Interviewer: A tryptophan sits in a loop of our target, a bacterial CBS domain-containing protein, and a 70-residue minibinder gathers around it.

The target: MMRMKCAGELMLPLESFPYIPHWFTLRQALAELGGAAAQRSAQKCSPWIILVFDAQGLFLGIVQRQDILRGLNPGKPGRTKELASSYPTTKSDPNLSRLGFSAEKGLQEIKNHIERPISELMTPVQIMVEYNDPILLAIYLMIEHDLTFVPVMKDDRIVGVVYVEDALNEVIATVL

The starting binder: SRRRLRLPERQERKLRAFQAELEAAIREALGDPDGDAPIDDDDPAFQRAAREEYERMARRDPEEARRYLQ

Folding the sequences together gives this model.
Amino acid sequence: MMRMKCAGELMLPLESFPYIPHWFTLRQALAELGGAAAQRSAQKCSPWIILVFDAQGLFLGIVQRQDILRGLNPGKPGRTKELASSYPTTKSDPNLSRLGFSAEKGLQEIKNHIERPISELMTPVQIMVEYNDPILLAIYLMIEHDLTFVPVMKDDRIVGVVYVEDALNEVIATVL
Amino acid sequence: SRRRLRLPERQERKLRAFQAELEAAIREALGDPDGDAPIDDDDPAFQRAAREEYERMARRDPEEARRYLQ
């Protein structure tokens, strides 16, 4: 009889992730991602999440790369009927020209948004598993809610994160 | 409904120490170092001062600033 690991056995422990206060700006969060990427390269771990907390040490939510991109918001494309057929002559992003963007406008929007507080951008977490829950429950929740990870809790504390890749590898190791 | 989750105990202690250092520095900068008024981390004035104090810590000693947040 094959025995699959529980969430606590497969999780990345919380020490692997950067923590920031909810009042950090997007700029400060980006700086933490740069430091975390360098540290992950040395440790060969690659979570792309930041944990957000308040002054009491309560966990409030998670910031992922897509939350950061959404927060940077370089603006909407122009009118789709008359997309530029030629790329801009500047050294910036010629592909933006075909969608009615200018690189200068996009960069200005990013500069306008980079000082927003992380609390406006983070994803509150409502979907999680217990430390001793079977990994199959985490997999079900990933499918049901279209998640790439599931936080793991123990005794009213967040203690780790199960990543979709690790859950998949456990299925592979168990059935093959 | 809503579940109030805490950080791991070691990290919680580090973050409380970090918060206490920020509050002390902010009270000194505001001219009330022995103030008894509660500091609300949802207060925009506190948040601006806290961001500036964190930037000073990070410029002075990046490893120490990062150590609080790991």

How should we read the outcomes?

Designer: Every structure and binding effect here is a model's prediction, not an experimental finding. Each design is compared with the incumbent, the best so far. Edited residues are always the binder's.

Interviewer: F46, in helix 2, grazes that tryptophan, target W23. What happens to affinity with F46→I?

Designer: Predicted affinity falls sharply, and no reliable pose emerges. So faint a contact hardly explains that; perhaps the ring supports the binder's fold.

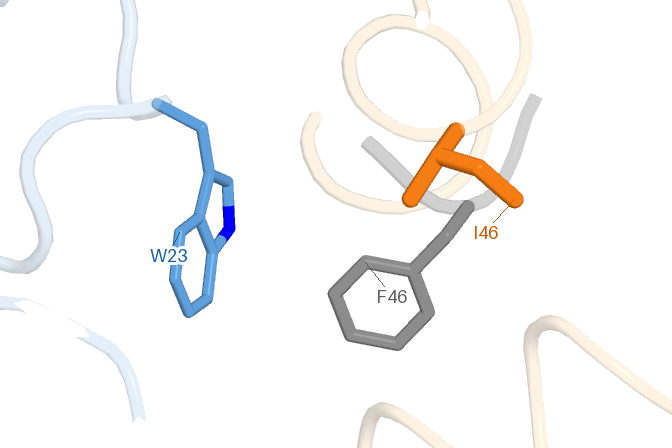
F46→I beside target W23, with the old side chain gray, the new orange and the target blue. Here and below, any dashes link polar atoms that lie close in one sampled model; some don't hold up in repeat predictions, and the text doesn't count them.

Interviewer: Loop residue L5 rests on target F59, M128, M153 and D156; R51 lies against target W23, T25 and Q28, hydrogen-bonding to W23's backbone. Do L5→I and R51→F make a stronger partner?

Designer: A weaker one, by prediction, with uncertain placement. Phenylalanine cannot make arginine's hydrogen bond, but either edit could be responsible.

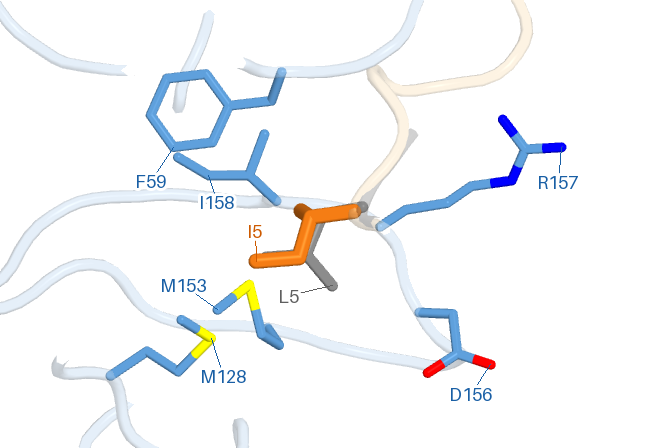
L5→I near target F59, M128 and M153.

Interviewer: In that loop, R4 brushes target L58 and D156, and L7 contacts target Y19 and F53. Is binding lower or higher after R4→K, L5→D and L7→F?

Designer: Much lower in the model, with no trustworthy pose. A carboxylate in L5's greasy site, beside target D156, is one plausible cause.

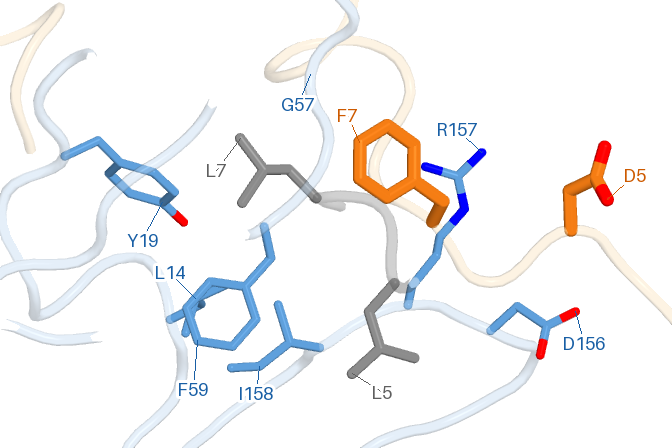
L7→F and L5→D overlaid on the incumbent's pose, near target Y19, F59 and D156.

Interviewer: Q19 touches target A55; E55 forms a salt bridge with target R27. Should Q19→L and E55→R go into affinity maturation?

Designer: No, they seem to undermine predicted binding badly, leaving the pose unresolved. Arginine facing R27 may be repelled, though the edits aren't separated.

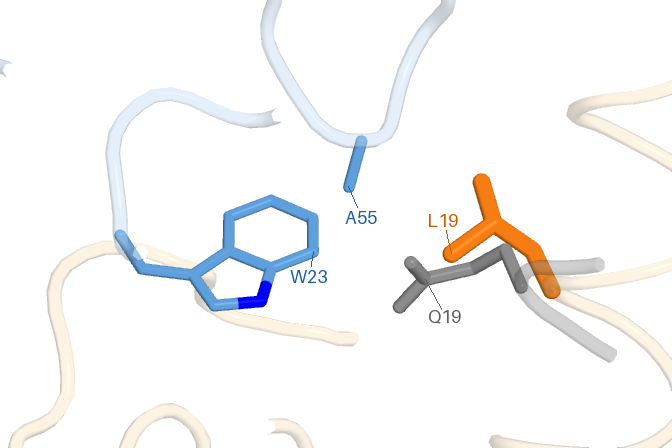
Q19→L near target W23 and A55.

Interviewer: In helix 1, Q11 meets target Y19 and L15 meets target F53. With Q11→R and L15→Q, does the binder hold on differently?

Designer: It holds on better in the model, and becomes the incumbent. R11 keeps the contact, while Q15 only skims target Y19 and F53. Binder R10 gains a salt bridge to target E15, and binder Q19 and D41 gain hydrogen bonds, so the benefit may be indirect.

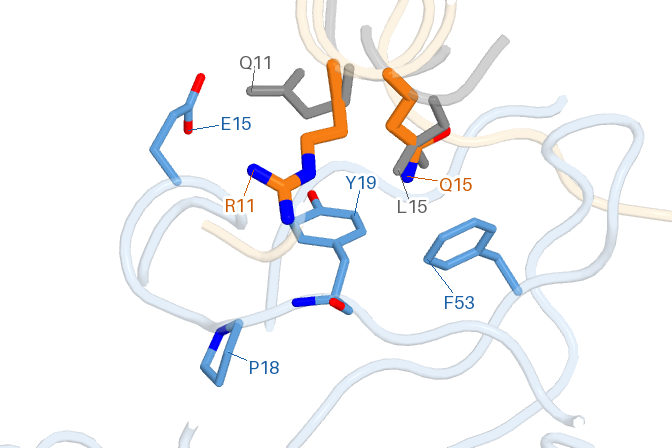
L15→Q and Q11→R near target E15, Y19 and F53.

Interviewer: L7 lies against target Y19, F53 and G57, and R10 has that new bridge. Are L7→E and R10→H favourable?

Designer: Unfavourable, as predicted binding goes. E7 keeps its backbone hydrogen bonds but loses target Y19, and H10 loses the bridge. Charge probably suits this aromatic patch poorly, though both edits may contribute.

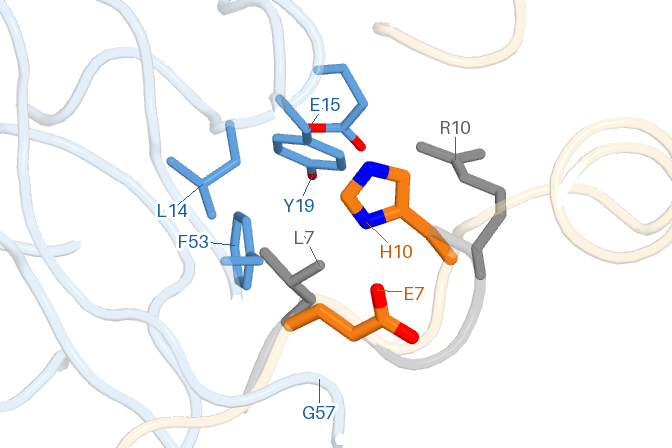
L7→E and R10→H near target E15, Y19 and F53.

Interviewer: Q19 hydrogen-bonds to target A55's backbone, A37 has no lasting contact, and F46 skims target W23. What do Q19→Y, A37→E and F46→W do to affinity?

Designer: Computed affinity rises, and all three carry forward. Binder Y19 hydrogen-bonds to target W23 and nestles against W23, F53, D54 and A55. W46 also meets W23, while E37 stays clear. The new rings plausibly enclose the tryptophan better, but neither is isolated.

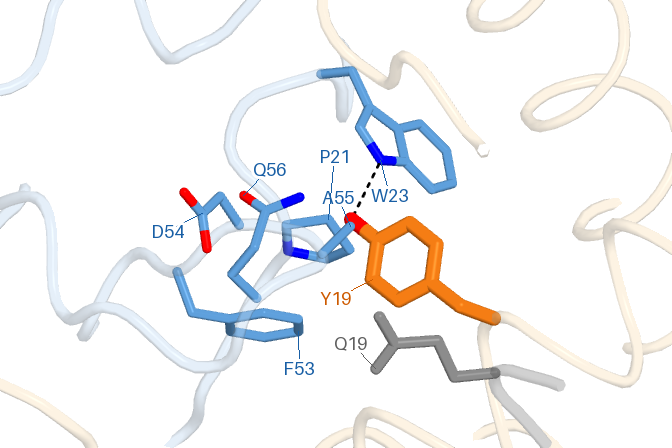
Q19→Y among target W23, F53, D54 and A55.

Interviewer: L5 still sits by target F59, M128 and M153, and loop residue I39 grazes target A55. Do L5→Y and I39→L give a stronger partner?

Designer: An equivalent one, by prediction, so the incumbent stays. Y5 keeps leucine's contacts, suggesting room for a ring. L39 settles against A55, while binder R3 and Y19 shed some packing.

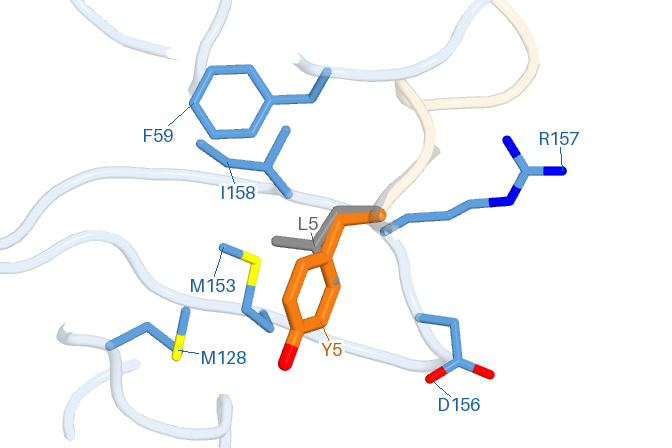
L5→Y near target F59, M128 and M153.

Interviewer: R11 touches target Y19, E55 pairs with target R27, and R66 brushes target E32. Lower or higher binding after R11→M, E55→L and R66→H?

Designer: Neither; the prediction is essentially unchanged, and the incumbent stands. M11 reaches target L14 and E15 too, H66 hydrogen-bonds to E32, and L55 loses the bridge. Gains may offset that loss, or the bridge may matter little.

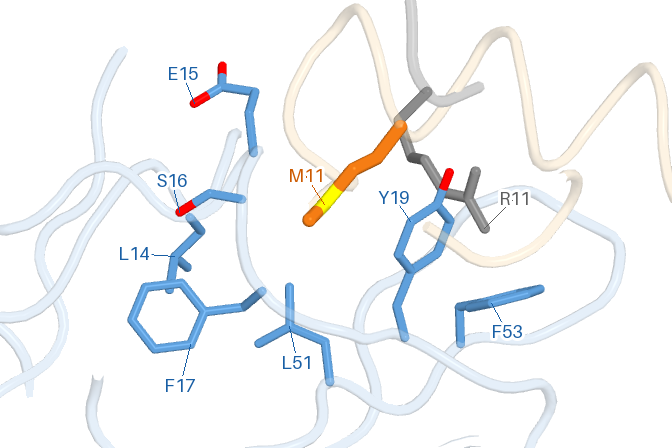
R11→M near target L14, E15 and Y19.

Interviewer: Binder Y19 hydrogen-bonds to target W23 and touches F53, D54 and A55. Should Y19→W go into maturation?

Designer: No, modelled binding suffers greatly. W19 touches target P21, W23 and A55, but loses the hydrogen bond, F53 and D54. The larger ring, lacking a hydroxyl, probably fits this niche badly.

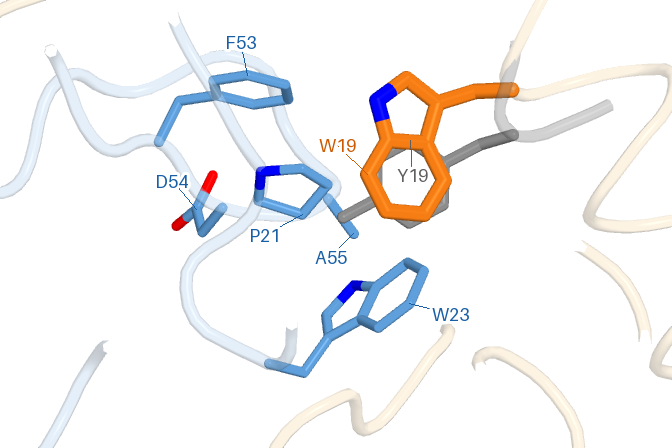
Y19→W near target P21, W23 and F53.

Interviewer: L7 contacts target Y19, F53 and F59, Q15 touches F53, and A50 abuts target W23. Do L7→D, Q15→K and A50→W change the hold?

Designer: The model has it losing hold severely, with no dependable pose. Aspartate among aromatics and bulk crowding W23 are both suspects.

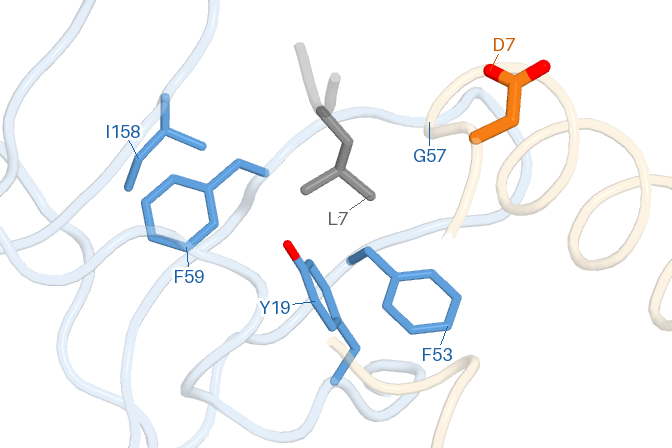
L7→D overlaid on the incumbent's pose, near target Y19, F53 and F59.

Interviewer: A50 sits against target W23; L69, in helix 3, touches target Y19, F24 and E32. Are A50→D and L69→Y favourable?

Designer: Strongly unfavourable in the prediction, and placement is uncertain. Burying charge against W23 may be costly, or tyrosine may crowd F24.

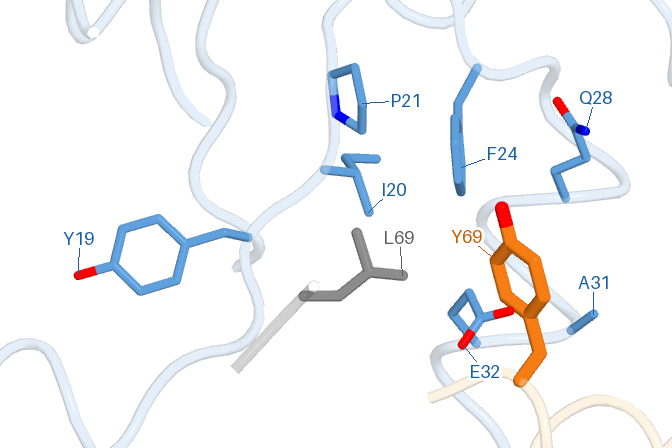
L69→Y overlaid on the incumbent's pose, near target Y19, F24 and E32.

Interviewer: R3 forms salt bridges with target E130 and D156, while R6 lies beside positively charged target R157. What happens to affinity with R3→K and R6→Y?

Designer: Predicted affinity holds steady, so neither is kept. K3 retains the D156 bridge but loses E130. Y6 removes the like-charge pairing, touches target L58, and preserves backbone bonds to target D156 and I158, which may matter more than the side chain.

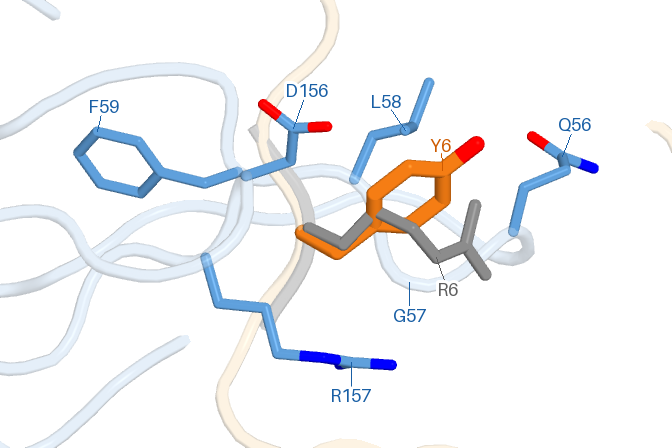
R6→Y near target L58, D156 and R157.

Interviewer: Loop residue D41 hydrogen-bonds to target H22 and A55's backbone, and touches W23. Does D41→V give a stronger partner?

Designer: A far weaker one is predicted, with no settled pose. Valine's side chain cannot hydrogen-bond, which likely unseats this loop.

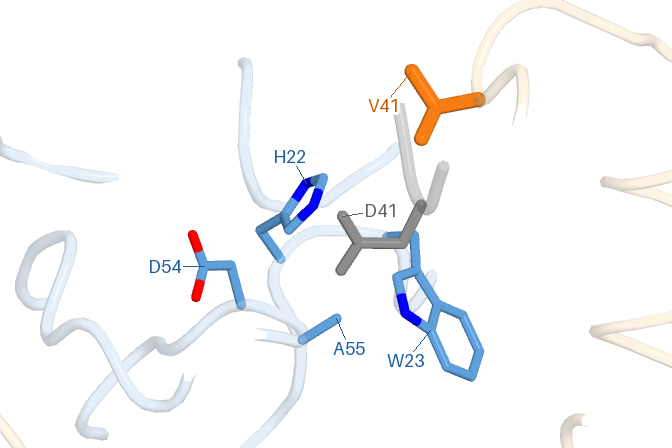
D41→V overlaid on the incumbent's pose, near target H22, W23 and A55.

Interviewer: At that same spot by target H22 and W23, is binding lower or higher after D41→F?

Designer: Far lower in the model, again without a credible pose. Small and large hydrophobes both fare badly, suggesting that aspartate's polar bonds are what count.

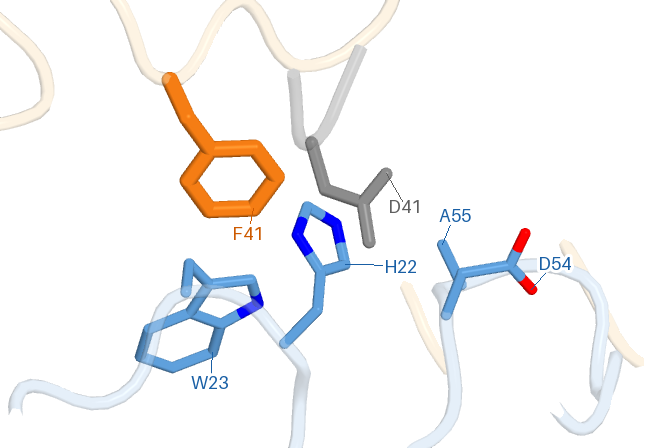
D41→F overlaid on the incumbent's pose, near target H22, W23 and A55.

Interviewer: Binder Y19 and W46 both contact target W23, and E55 pairs with target R27. Should Y19→L, W46→F and E55→R go into maturation?

Designer: No, they appear to weaken predicted binding. L19 keeps only target A55, F46 scarcely reaches W23, and R55 finds no stable partner. Thinner packing around the tryptophan is a likely contributor.

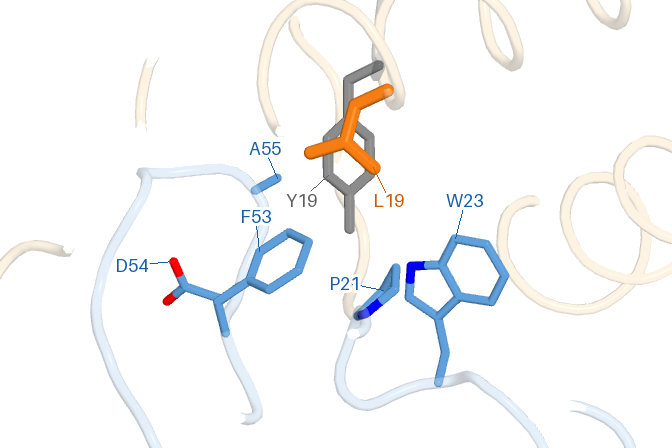
Y19→L near target W23, F53 and A55.

Interviewer: Y54, in helix 2, leans on target F24 and hydrogen-bonds to target E32. Does Y54→H alter the hold?

Designer: Yes, the modelled hold is much poorer and the pose unreliable. Shorter, more polar histidine probably covers F24 less well and may miss E32.

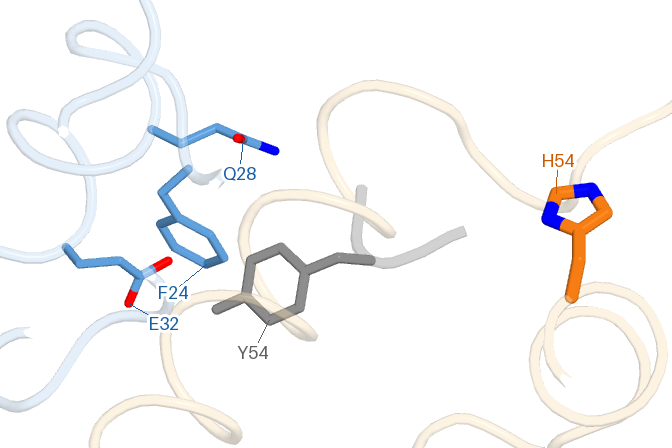
Y54→H overlaid on the incumbent's pose, near target F24, Q28 and E32.

Interviewer: E64, in helix 3, has no persistent target contact. Is E64→L favourable?

Designer: Yes, the prediction is favourable, and it is kept. L64 has no persistent contact either, so the interface offers no explanation; leucine might stabilise the binder itself.

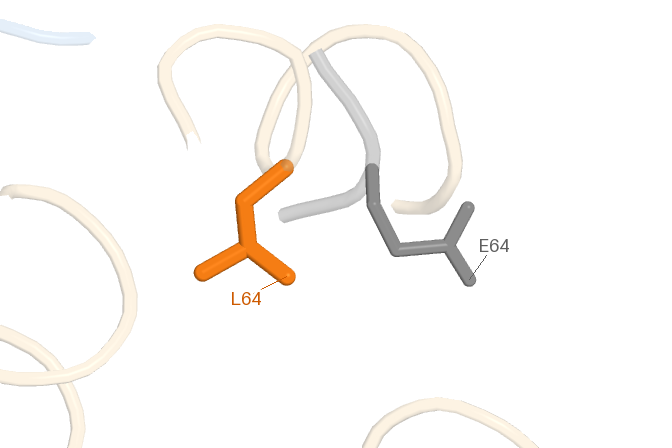
E64→L, with no target residue close enough to draw.

Interviewer: Which design is best overall?

Designer: That one, predicted to bind far better than the start, with a confidently modelled interface. It carries Q11→R, L15→Q, Q19→Y, A37→E, F46→W and E64→L.

Its sequence: SRRRLRLPERRERKQRAFYAELEAAIREALGDPDGDEPIDDDDPAWQRAAREEYERMARRDPELARRYLQ

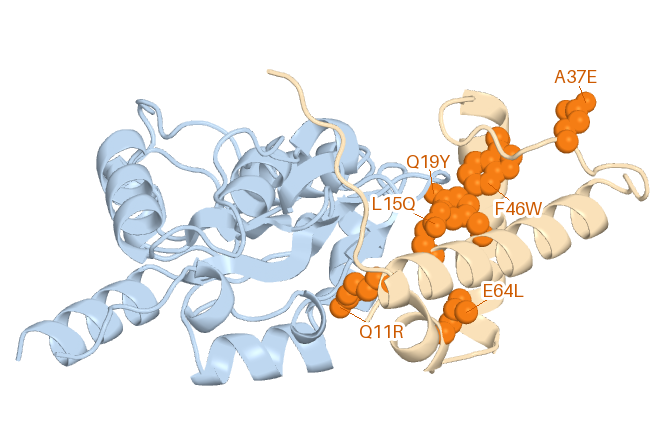
The final complex, target pale blue and binder pale orange, with changed side chains as orange spheres.

Interviewer: So what does this target want?

Designer: The predictions favour enclosing target W23, with tyrosine at binder position 19, an aromatic ring at 46, and probably small alanine at 50. They favour binder D41 hydrogen-bonding to target H22 and A55, and binder Y54 covering target F24.

They also favour backbone pairing by binder residues 5 to 7, with leucine or tyrosine at 5 and leucine at 7 against the target's hydrophobic patch. Positions 3, 6 and 11 seem more forgiving.

They argue against hydrophobes at 41, tryptophan at 19, isoleucine at 46 and histidine at 54. Acids at 5, 7 or 50 and arginine at 55 also look risky, though those appear only alongside other edits.